Q: The target is a bacterial ArsR family transcriptional regulator: MEAYQVLNALGDPTRRRIIELLGDRPHAVGELAERLPVSRPAVSQHLRVLAESGLVARESVGTRNVYRLDDPGVDALRSWLDGFWTTALTRFAGQAEQESRSPS

The starting nanobody, numbered sequentially along its chain, is: EVQLVESGGGLVQPGGSLTLSCAASGFIFKYFAMAWYRQAPGKKRELVAGISMSGIGAYDDSVKGRFTISRDNAKNSVYLQMNSLRAEDTAVYYCARFKLPGIGGDVSVWGQGTLVTVSS

The two are predicted to dock like this:
């Protein structure tokens, strides 16, 4: 899986929000649509783009379809980050000076 | 519910050692890069060490050779082994999870912190 395909798929803020939610747990399309300021058909389209990049996969659980993060796309992202982890981490340190709220 | 819970802080003499632990829950741990930050009174919160999804550690220059970050994906845990402690290491230490994809350096979740005091 090519890293540039994964990075291109993550150029959209909504798709970044989707992978954050899927990083917590698998979700059905309806659950994602409830948490995002876009329509259910738009969520489905975003999930198609993410699936084509290898970042997500659809899984049947009983009568439901849920989406989860998938190893090919995540491995491509991981491999890209491994190539400059020390340098990227220095940049993370500079940006992390902006504080997060304590209980989150 | 996403949580990071630190433990292992305490009072230690200069030259001593401590191991900090961070127990993670509520997310798919193996997909996230993780870090330890620290904040001394009156100072900005600063990165101490980070660890990639694949286990590659990177360190602030002030702790290189003395601190080791590690992770155990089976236990959903991150560790910070701190050796040769100095008074300037005194701070509240925070476990942190980076956002995916981690490119921007944004922390998505902070722990509550554990106090490390290095004093005679």
């Amino acid at each position: 899986m090519e890293a540039y395909q994964v990075l291109n798929a993550l150029g959209d803020p909504t798709r970044r929000r989707i992978i954050e939610l899927l990083g917590d747990r698998p979700h059905a399309v309806g659950e994602l649509a409830e948490r995002l300021p876009v329509s259910r058909p738009a969520v489905s389209q975003h999930l198609r783009v993410l699936a084509e990049s290898g970042l997500v996969a659809r899984e049947s659980v009983g009568t439901r379809n849920v989406y989860r993060l998938d190893d090919p796309g995540v491995d491509a992202l991981r491999s890209w980050l491994d190539g400059f982890w020390t340098t990227a981490l220095t940049r993370f340190a500079g940006q992390a000076e902006q504080e997060s709220r304590s209980p989150s | 519910e996403v949580q990071l819970v630190e433990s292992g802080g305490g009072l230690v003499q200069p030259g001593g050692s401590l191991t900090l632990s961070c127990a993670a829950s509520g997310f798919i741990f193996k997909y996230f890069a993780m870090a330890w930050y620290r904040q001394a009174p009156g100072k900005k919160r600063e990165l101490v060490a980070g660890i990639s999804m694949s286990g590659i550690g990177a360190y602030d220059d002030s702790v290189k050779g003395r601190f080791t970050i590690s992770r155990d994906n089976a236990k959903n845990s991150v560790y910070l082994q701190m050796n040769s402690l100095r008074a300037e290491d005194t701070a509240v230490y925070y476990c942190a999870r980076f956002k995916l994809p981690g490119i921007g350096g944004d922390v998505s979740v902070w722990g509550q912190g554990t106090l490390v005091t290095v004093s005679s």

A: All structures and binding changes here are computed predictions, unconfirmed by measurement.

Q: Round one is p.Ile56Leu in CDR2. The binder's Ile56 rests against target Asp82 and Trp85, with a backbone hydrogen bond to Trp85. Is binding preserved?

A: Yes, predicted binding is essentially preserved, and the start remains the running best. Leucine keeps the Asp82 contact and the hydrogen bond but loses the Trp85 packing. Binder Arg97 gains a salt bridge to target Glu20, which may compensate.

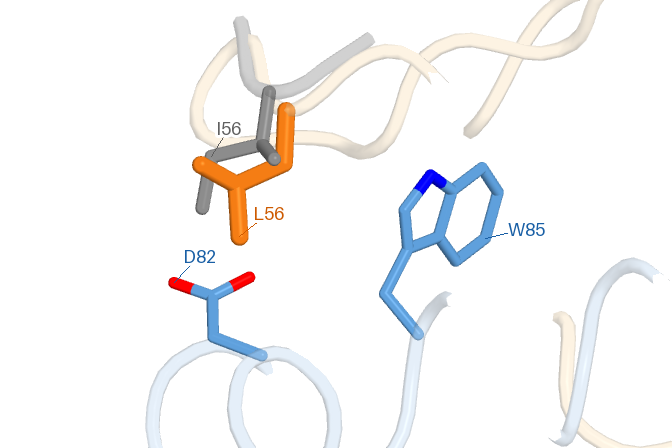
The p.Ile56Leu edit near target Asp82 and Trp85, with the old side chain gray, the new one orange and target residues blue. These views use one predicted model apiece and draw its polar contacts as dashes; the description keeps to bonds found in a majority of the models.

Q: Round two is p.Ser52Asp in CDR2, where serine touches target Trp85. In what direction, if any, would binding move?

A: Downward, in the prediction, so serine stays. Aspartate still meets Trp85 but sits near target Asp82, and the negative charges probably repel. The pose shifts, binder Ser54 loses its hydrogen bond to Asp82, and binder Leu100 leaves target Ile19.

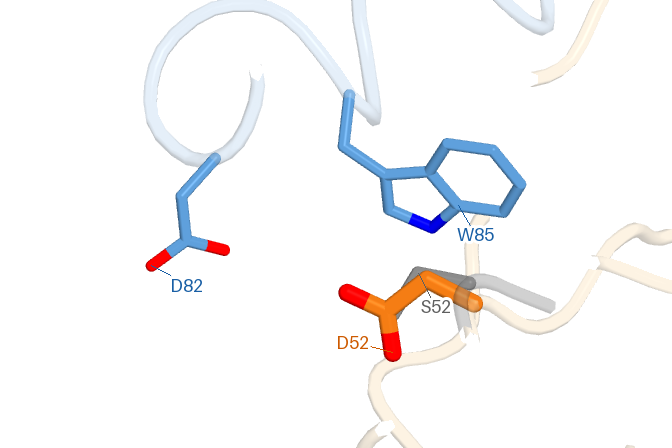
The p.Ser52Asp edit with target Asp82 and Trp85.

Q: Round three is p.Leu100Ile in CDR3, where leucine lies against target Ile19. True or false: this would cost some binding.

A: False; it gains predicted binding and becomes the running best. Isoleucine keeps the Ile19 contact, and binder Met53 now reaches target Val74. The different branching may fit this hydrophobic surface better.

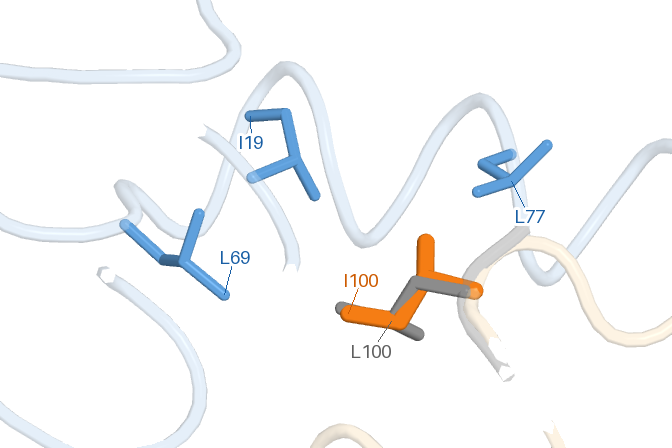
The p.Leu100Ile edit among target Ile19, Leu69 and Leu77.

Q: Round four is p.Ile28Leu in CDR1. Isoleucine touches target Gly23, and their backbones share a hydrogen bond. Briefly, what does the edit do to binding?

A: Impairs it, as modelled, so isoleucine stays. Both Gly23 contacts survive, but binder Lys30 loses a salt bridge to target Asp71, suggesting an indirect cost along the loop.

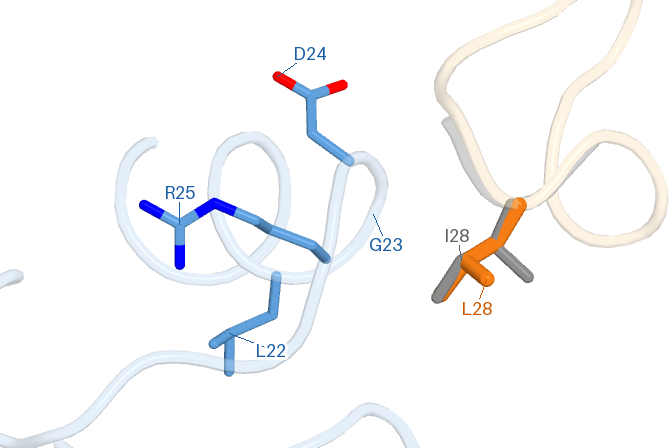
The p.Ile28Leu edit beside target Leu22, Gly23, Asp24 and Arg25.

Q: Round five is p.Tyr31Ile in CDR1. Tyrosine sits against target Leu69 and Val74 and hydrogen-bonds to Asp71. Would this make the binder better?

A: Probably not; it looks far worse and is dropped. No reliable pose emerges, so new contacts are unknown. With its present neighbours, the loop may depend on tyrosine's reach and hydrogen bond.

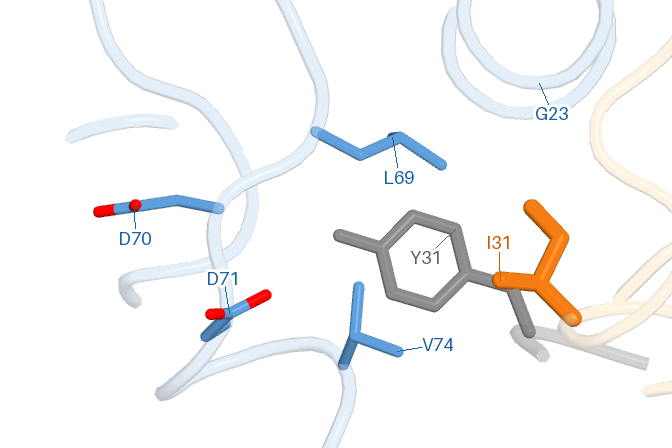
The p.Tyr31Ile edit near target Leu69, Asp71 and Val74.

Q: Round six is p.Arg97Ser in CDR3, where arginine forms a salt bridge with target Asp24. True or false: relative to the running best, this would favor binding.

A: False; it is predicted to disfavor binding strongly, and arginine stays. The binder cannot be placed with confidence. A short, neutral serine presumably cannot replace the charge pairing.

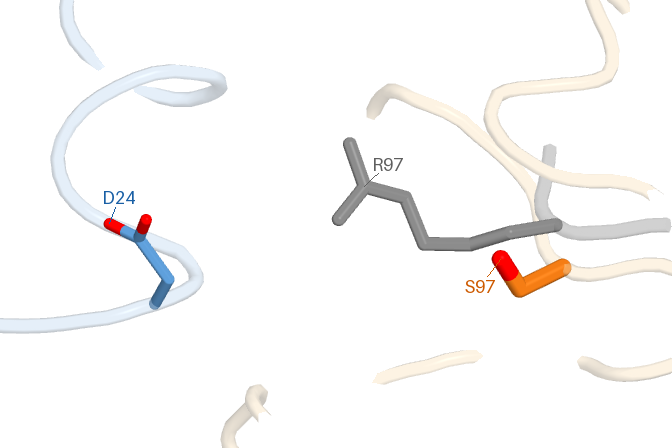
The p.Arg97Ser edit with target Asp24.

Q: Round seven combines p.Phe27His and p.Ile28Arg in CDR1 with p.Ile51Tyr in CDR2. Binder Phe27 touches target Asp24, Ile28 packs and hydrogen-bonds with target Gly23, and Ile51 grazes target Trp85. Is binding preserved?

A: No, predicted binding is greatly reduced, and none is kept. The pose is too uncertain to explain why, and no single edit can be blamed.

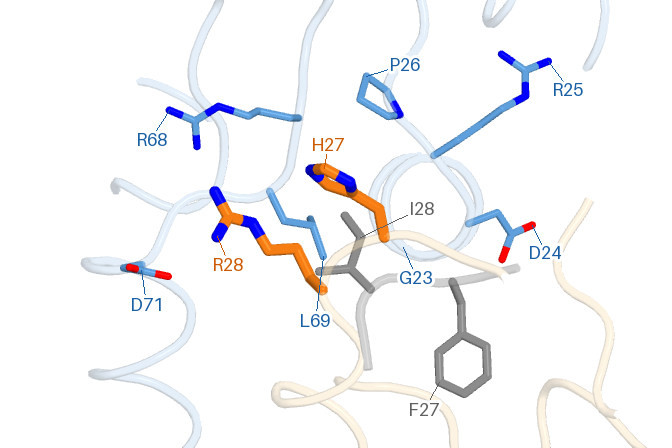
The p.Ile28Arg and p.Phe27His edits near target Gly23, Asp24, Arg25 and Leu69.

Q: Round eight combines p.Phe32Arg, p.Ser52Asn and p.Pro101Ser, one in each CDR. The old residues touch target Gly23, Trp85 and Leu77, respectively. Which way, if any, would binding move?

A: Upward, by the prediction, and all three enter the running best. Binder Arg32 forms salt bridges with target Glu20 and Asp24. Asn52 keeps target Trp85 and hydrogen-bonds to target Asp82, while Ser101 meets target Arg16. Binder Ile100 gains a backbone hydrogen bond to Glu20, though Ser54 loses its packing against target Arg78. Better pairing with the target's acidic groups is a plausible reason, but the credit cannot be divided.

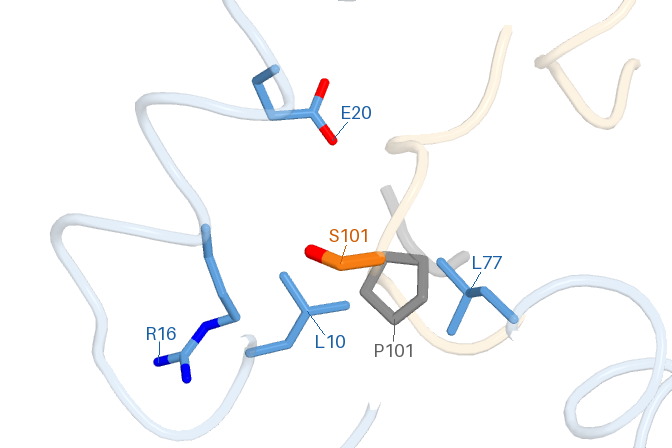
The p.Pro101Ser edit among target Leu10, Arg16, Glu20 and Leu77.

Q: Round nine is p.Asn52Ile, replacing the CDR2 asparagine that bonds to target Asp82 and touches Trp85. True or false: this would cost some binding.

A: True, a large loss is predicted, so asparagine stays. There is no dependable pose. Isoleucine's side chain cannot hydrogen-bond, and its branched shape may suit this polar spot poorly.

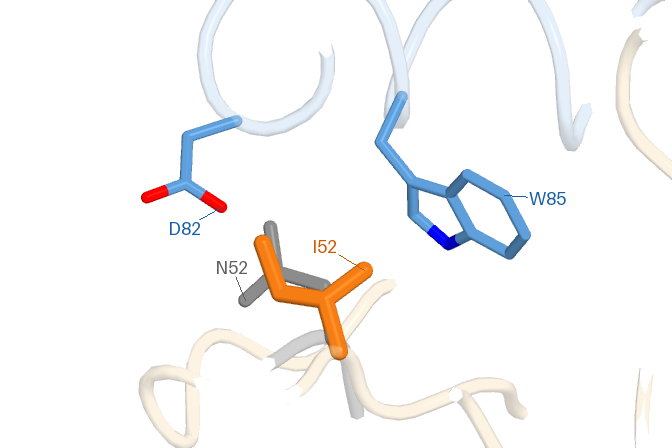
The p.Asn52Ile edit with target Asp82 and Trp85.

Q: Round ten combines p.Asn52Tyr, p.Ser54Arg and p.Arg97His. In CDR2, Asn52 engages target Asp82 and Trp85, and Ser54 hydrogen-bonds to target Arg78 and Asp82. In CDR3, Arg97 pairs with target Asp24. Briefly, the effect on binding?

A: A severe predicted impairment, so all are discarded. No trustworthy pose is available. Crowding in CDR2 or loss of the salt bridge could contribute, but their effects cannot be separated.

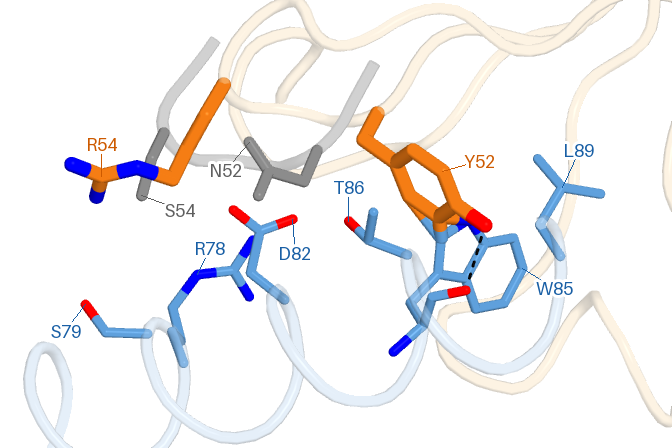
The p.Asn52Tyr and p.Ser54Arg edits near target Arg78, Asp82 and Trp85.

Q: Round eleven combines p.Arg32His in CDR1 with p.Arg97Lys and p.Ile103Lys in CDR3. Both arginines pair with target Asp24, Arg32 also pairs with target Glu20, and Ile103 touches target Ala88. Would the binder be better?

A: Probably not; it looks far worse, and the running best stands. His32 merely rests against target Gly23, Lys97 hardly reaches Asp24, and Lys103 finds no stable partner. Binder Ser101 gains a hydrogen bond to Glu20, but the lost salt bridges and packing together likely outweigh it.

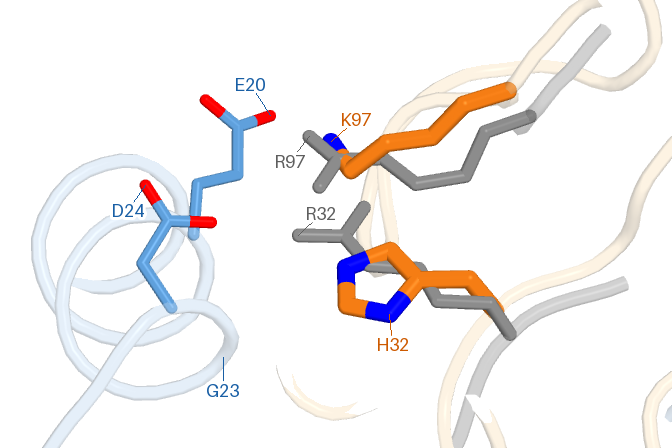
The p.Arg32His and p.Arg97Lys edits with target Glu20, Gly23 and Asp24.

Q: Round twelve combines p.Tyr31Thr and p.Ala33Gly in CDR1 with p.Gly57Ala in CDR2. Binder Tyr31 contacts target Leu69, Asp71 and Val74, while Ala33 rests on target Trp85 and Gly57 skims it. True or false: these would favor binding over the running best.

A: False; they are expected to disfavor it and are dropped. Thr31 retains only Leu69, Gly33 has no lasting contact, and Ala57 just brushes target Trp85 and Thr86. Thinner packing overall may be responsible.

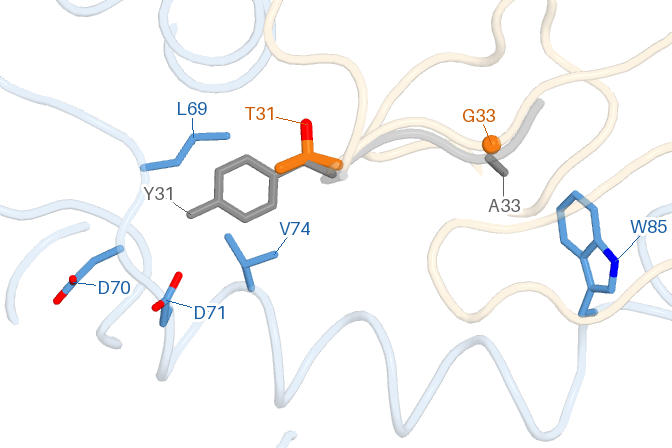
The p.Tyr31Thr and p.Ala33Gly edits with target Leu69, Asp71, Val74 and Trp85.

Q: Round thirteen is p.Gly50Arg in CDR2, where glycine scarcely meets target Trp85 and Leu89. Is binding preserved?

A: Yes, essentially preserved in the prediction, so glycine stays. Arginine lies against Trp85 and hydrogen-bonds to its backbone. The pose shifts, and binder Ser101 gains a backbone hydrogen bond to target Glu20. However, binder Leu47, Ser54 and Ala58 lose contacts with target Leu89, Arg78 and Thr86, respectively. Gains and losses seem to cancel.

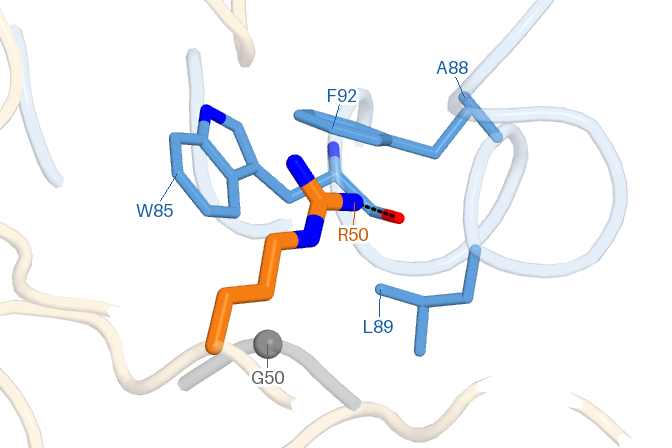
The p.Gly50Arg edit beside target Trp85, Ala88, Leu89 and Phe92.

Q: Round fourteen is p.Ser101Phe in CDR3, where serine touches target Arg16. In what direction, if any, would binding move?

A: Upward, as computed, making this the running best. Phenylalanine nestles among target Leu10, Leu55, Val74, Leu77 and Leu81, probably filling a hydrophobic pocket that serine cannot. Target Glu20 also gains a salt bridge with binder Arg97 and packing from binder Ile100.

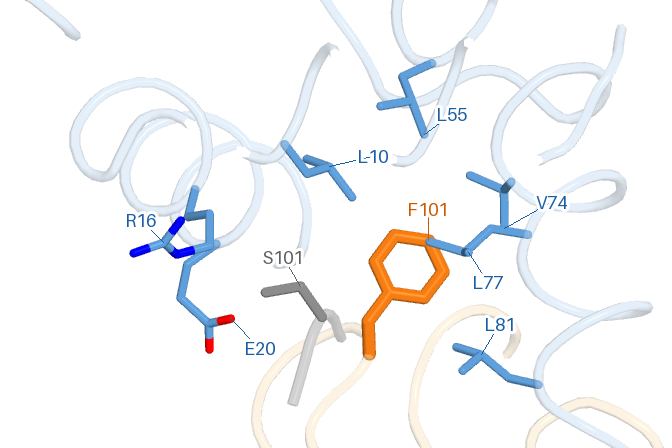
The p.Ser101Phe edit among target Leu10, Leu55, Val74, Leu77 and Leu81.

Q: Round fifteen applies p.Tyr31Ile to this running best. The CDR1 tyrosine still touches target Leu69 and Val74 and hydrogen-bonds to Asp71. True or false: this would cost some binding.

A: False; predicted binding rises, and the edit is kept. The pose shifts, placing Ile31 against target Val74 and Arg78. Binder Ile28 now covers Leu69 and Val74, and framework Val2 meets target Asp24. Binder Lys30 loses its salt bridge to Asp71, Arg32 its hydrogen bond to the backbone of target Glu20, and Leu47 its contact with target Leu89. The contrast with round five suggests that the intervening edits support a pose that accommodates isoleucine.

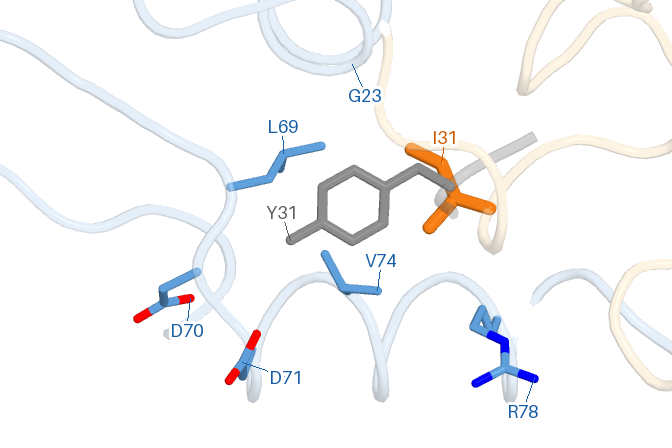
The p.Tyr31Ile edit near target Leu69, Asp71, Val74 and Arg78.

Q: Round sixteen is p.Lys99Arg in CDR3, where lysine lies against target Glu20. Briefly, the effect on binding?

A: Essentially none is predicted, so lysine stays. Arginine offers the same charge and contact, which probably explains it, although binder Met53 loses touch with target Arg78.

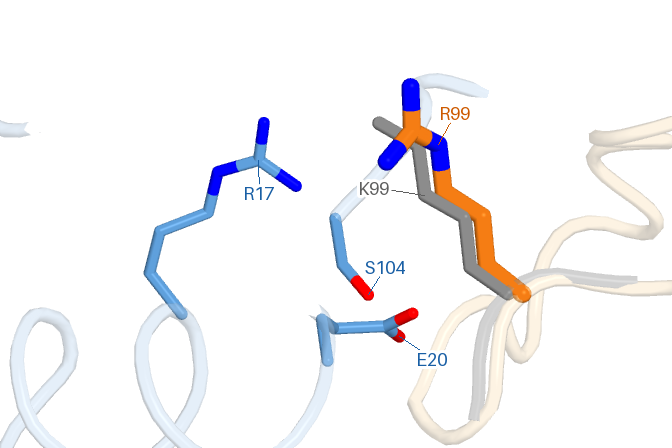
The p.Lys99Arg edit with target Arg17 and Glu20.

Q: Round seventeen is p.Phe101Leu in CDR3. Phenylalanine now contacts target Leu10, Arg16, Ile19, Glu20, Leu77 and Leu81, with a backbone hydrogen bond to Glu20. Would this make the binder better?

A: Probably not; it looks worse, so phenylalanine stays. Leucine keeps Leu10, Arg16 and Leu81 and adds target Trp80, but loses the rest. Binder Arg97 gains a salt bridge to Glu20, while binder Ile103 leaves target Trp85. The smaller side chain likely fills the pocket less well.

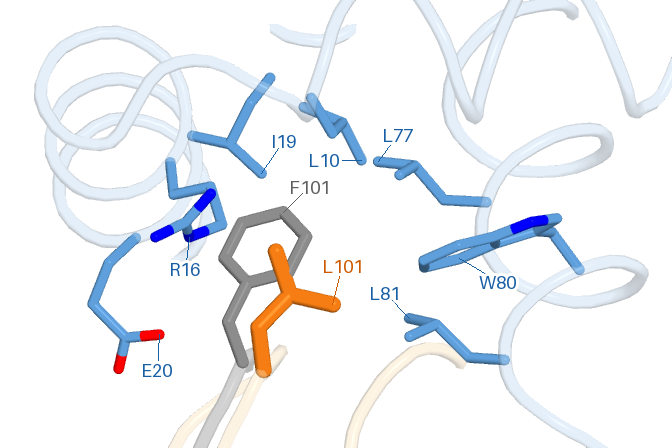
The p.Phe101Leu edit among target Leu10, Arg16, Ile19, Leu77, Trp80 and Leu81.

Q: Round eighteen is p.Gly50Tyr in CDR2, where glycine only grazes target Leu89. True or false: relative to the running best, this would favor binding.

A: False; it is predicted to disfavor binding, and glycine stays. Tyrosine presses against Leu89, and binder Ile31 trades target Val74 for Leu77. Binder Met53 gains a backbone hydrogen bond to target Arg78, Ile100 reaches target Leu81, and Lys30 moves clear of Arg78's like charge, while Leu47 loses target Ala93. These mixed changes do not clearly explain the decline.

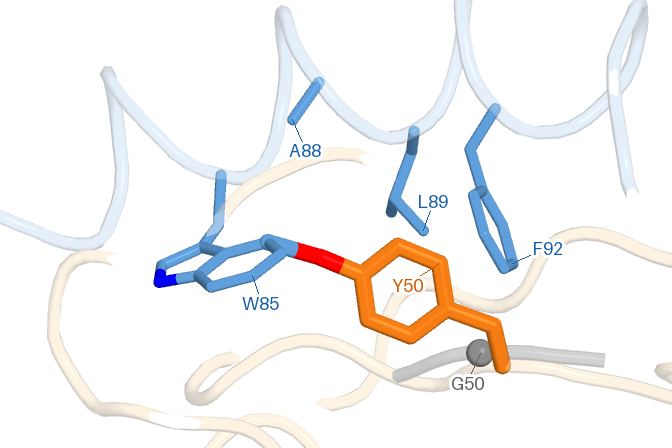
The p.Gly50Tyr edit beside target Trp85, Ala88, Leu89 and Phe92.

Q: Which design is best overall?

A: The one from round fifteen, predicted to be far better than the start, with a confidently modelled interface. It carries p.Tyr31Ile, p.Phe32Arg, p.Ser52Asn, p.Leu100Ile and p.Pro101Phe: EVQLVESGGGLVQPGGSLTLSCAASGFIFKIRAMAWYRQAPGKKRELVAGINMSGIGAYDDSVKGRFTISRDNAKNSVYLQMNSLRAEDTAVYYCARFKIFGIGGDVSVWGQGTLVTVSS

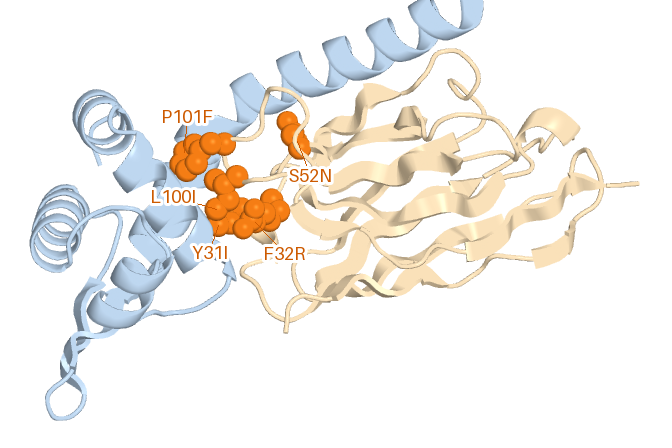
The final complex, with the target pale blue, the binder pale orange and side chains that differ from the start as orange spheres.

Q: What does this target want from a binder?

A: The predictions favor hydrophobic packing flanked by partners for the target's acidic residues. In CDR3, that means Ile100 against target Ile19 and an aromatic Phe101 among target Leu10, Leu77 and Leu81. Binder Ala33, Met53 and Phe98 cover target Trp85. Arginines at binder positions 32 and 97 suit the target's Glu20 and Asp24 patch, and a neutral, polar Asn52 suits target Asp82, though Arg32 and Asn52 arrive in a combined round. In CDR1, isoleucine is favored at 28, and at 31 only once the other edits are present.

The predictions argue against aspartate or isoleucine at binder position 52, giving up Arg97, shrinking Phe101, and tyrosine at position 50, where added contact brings no benefit.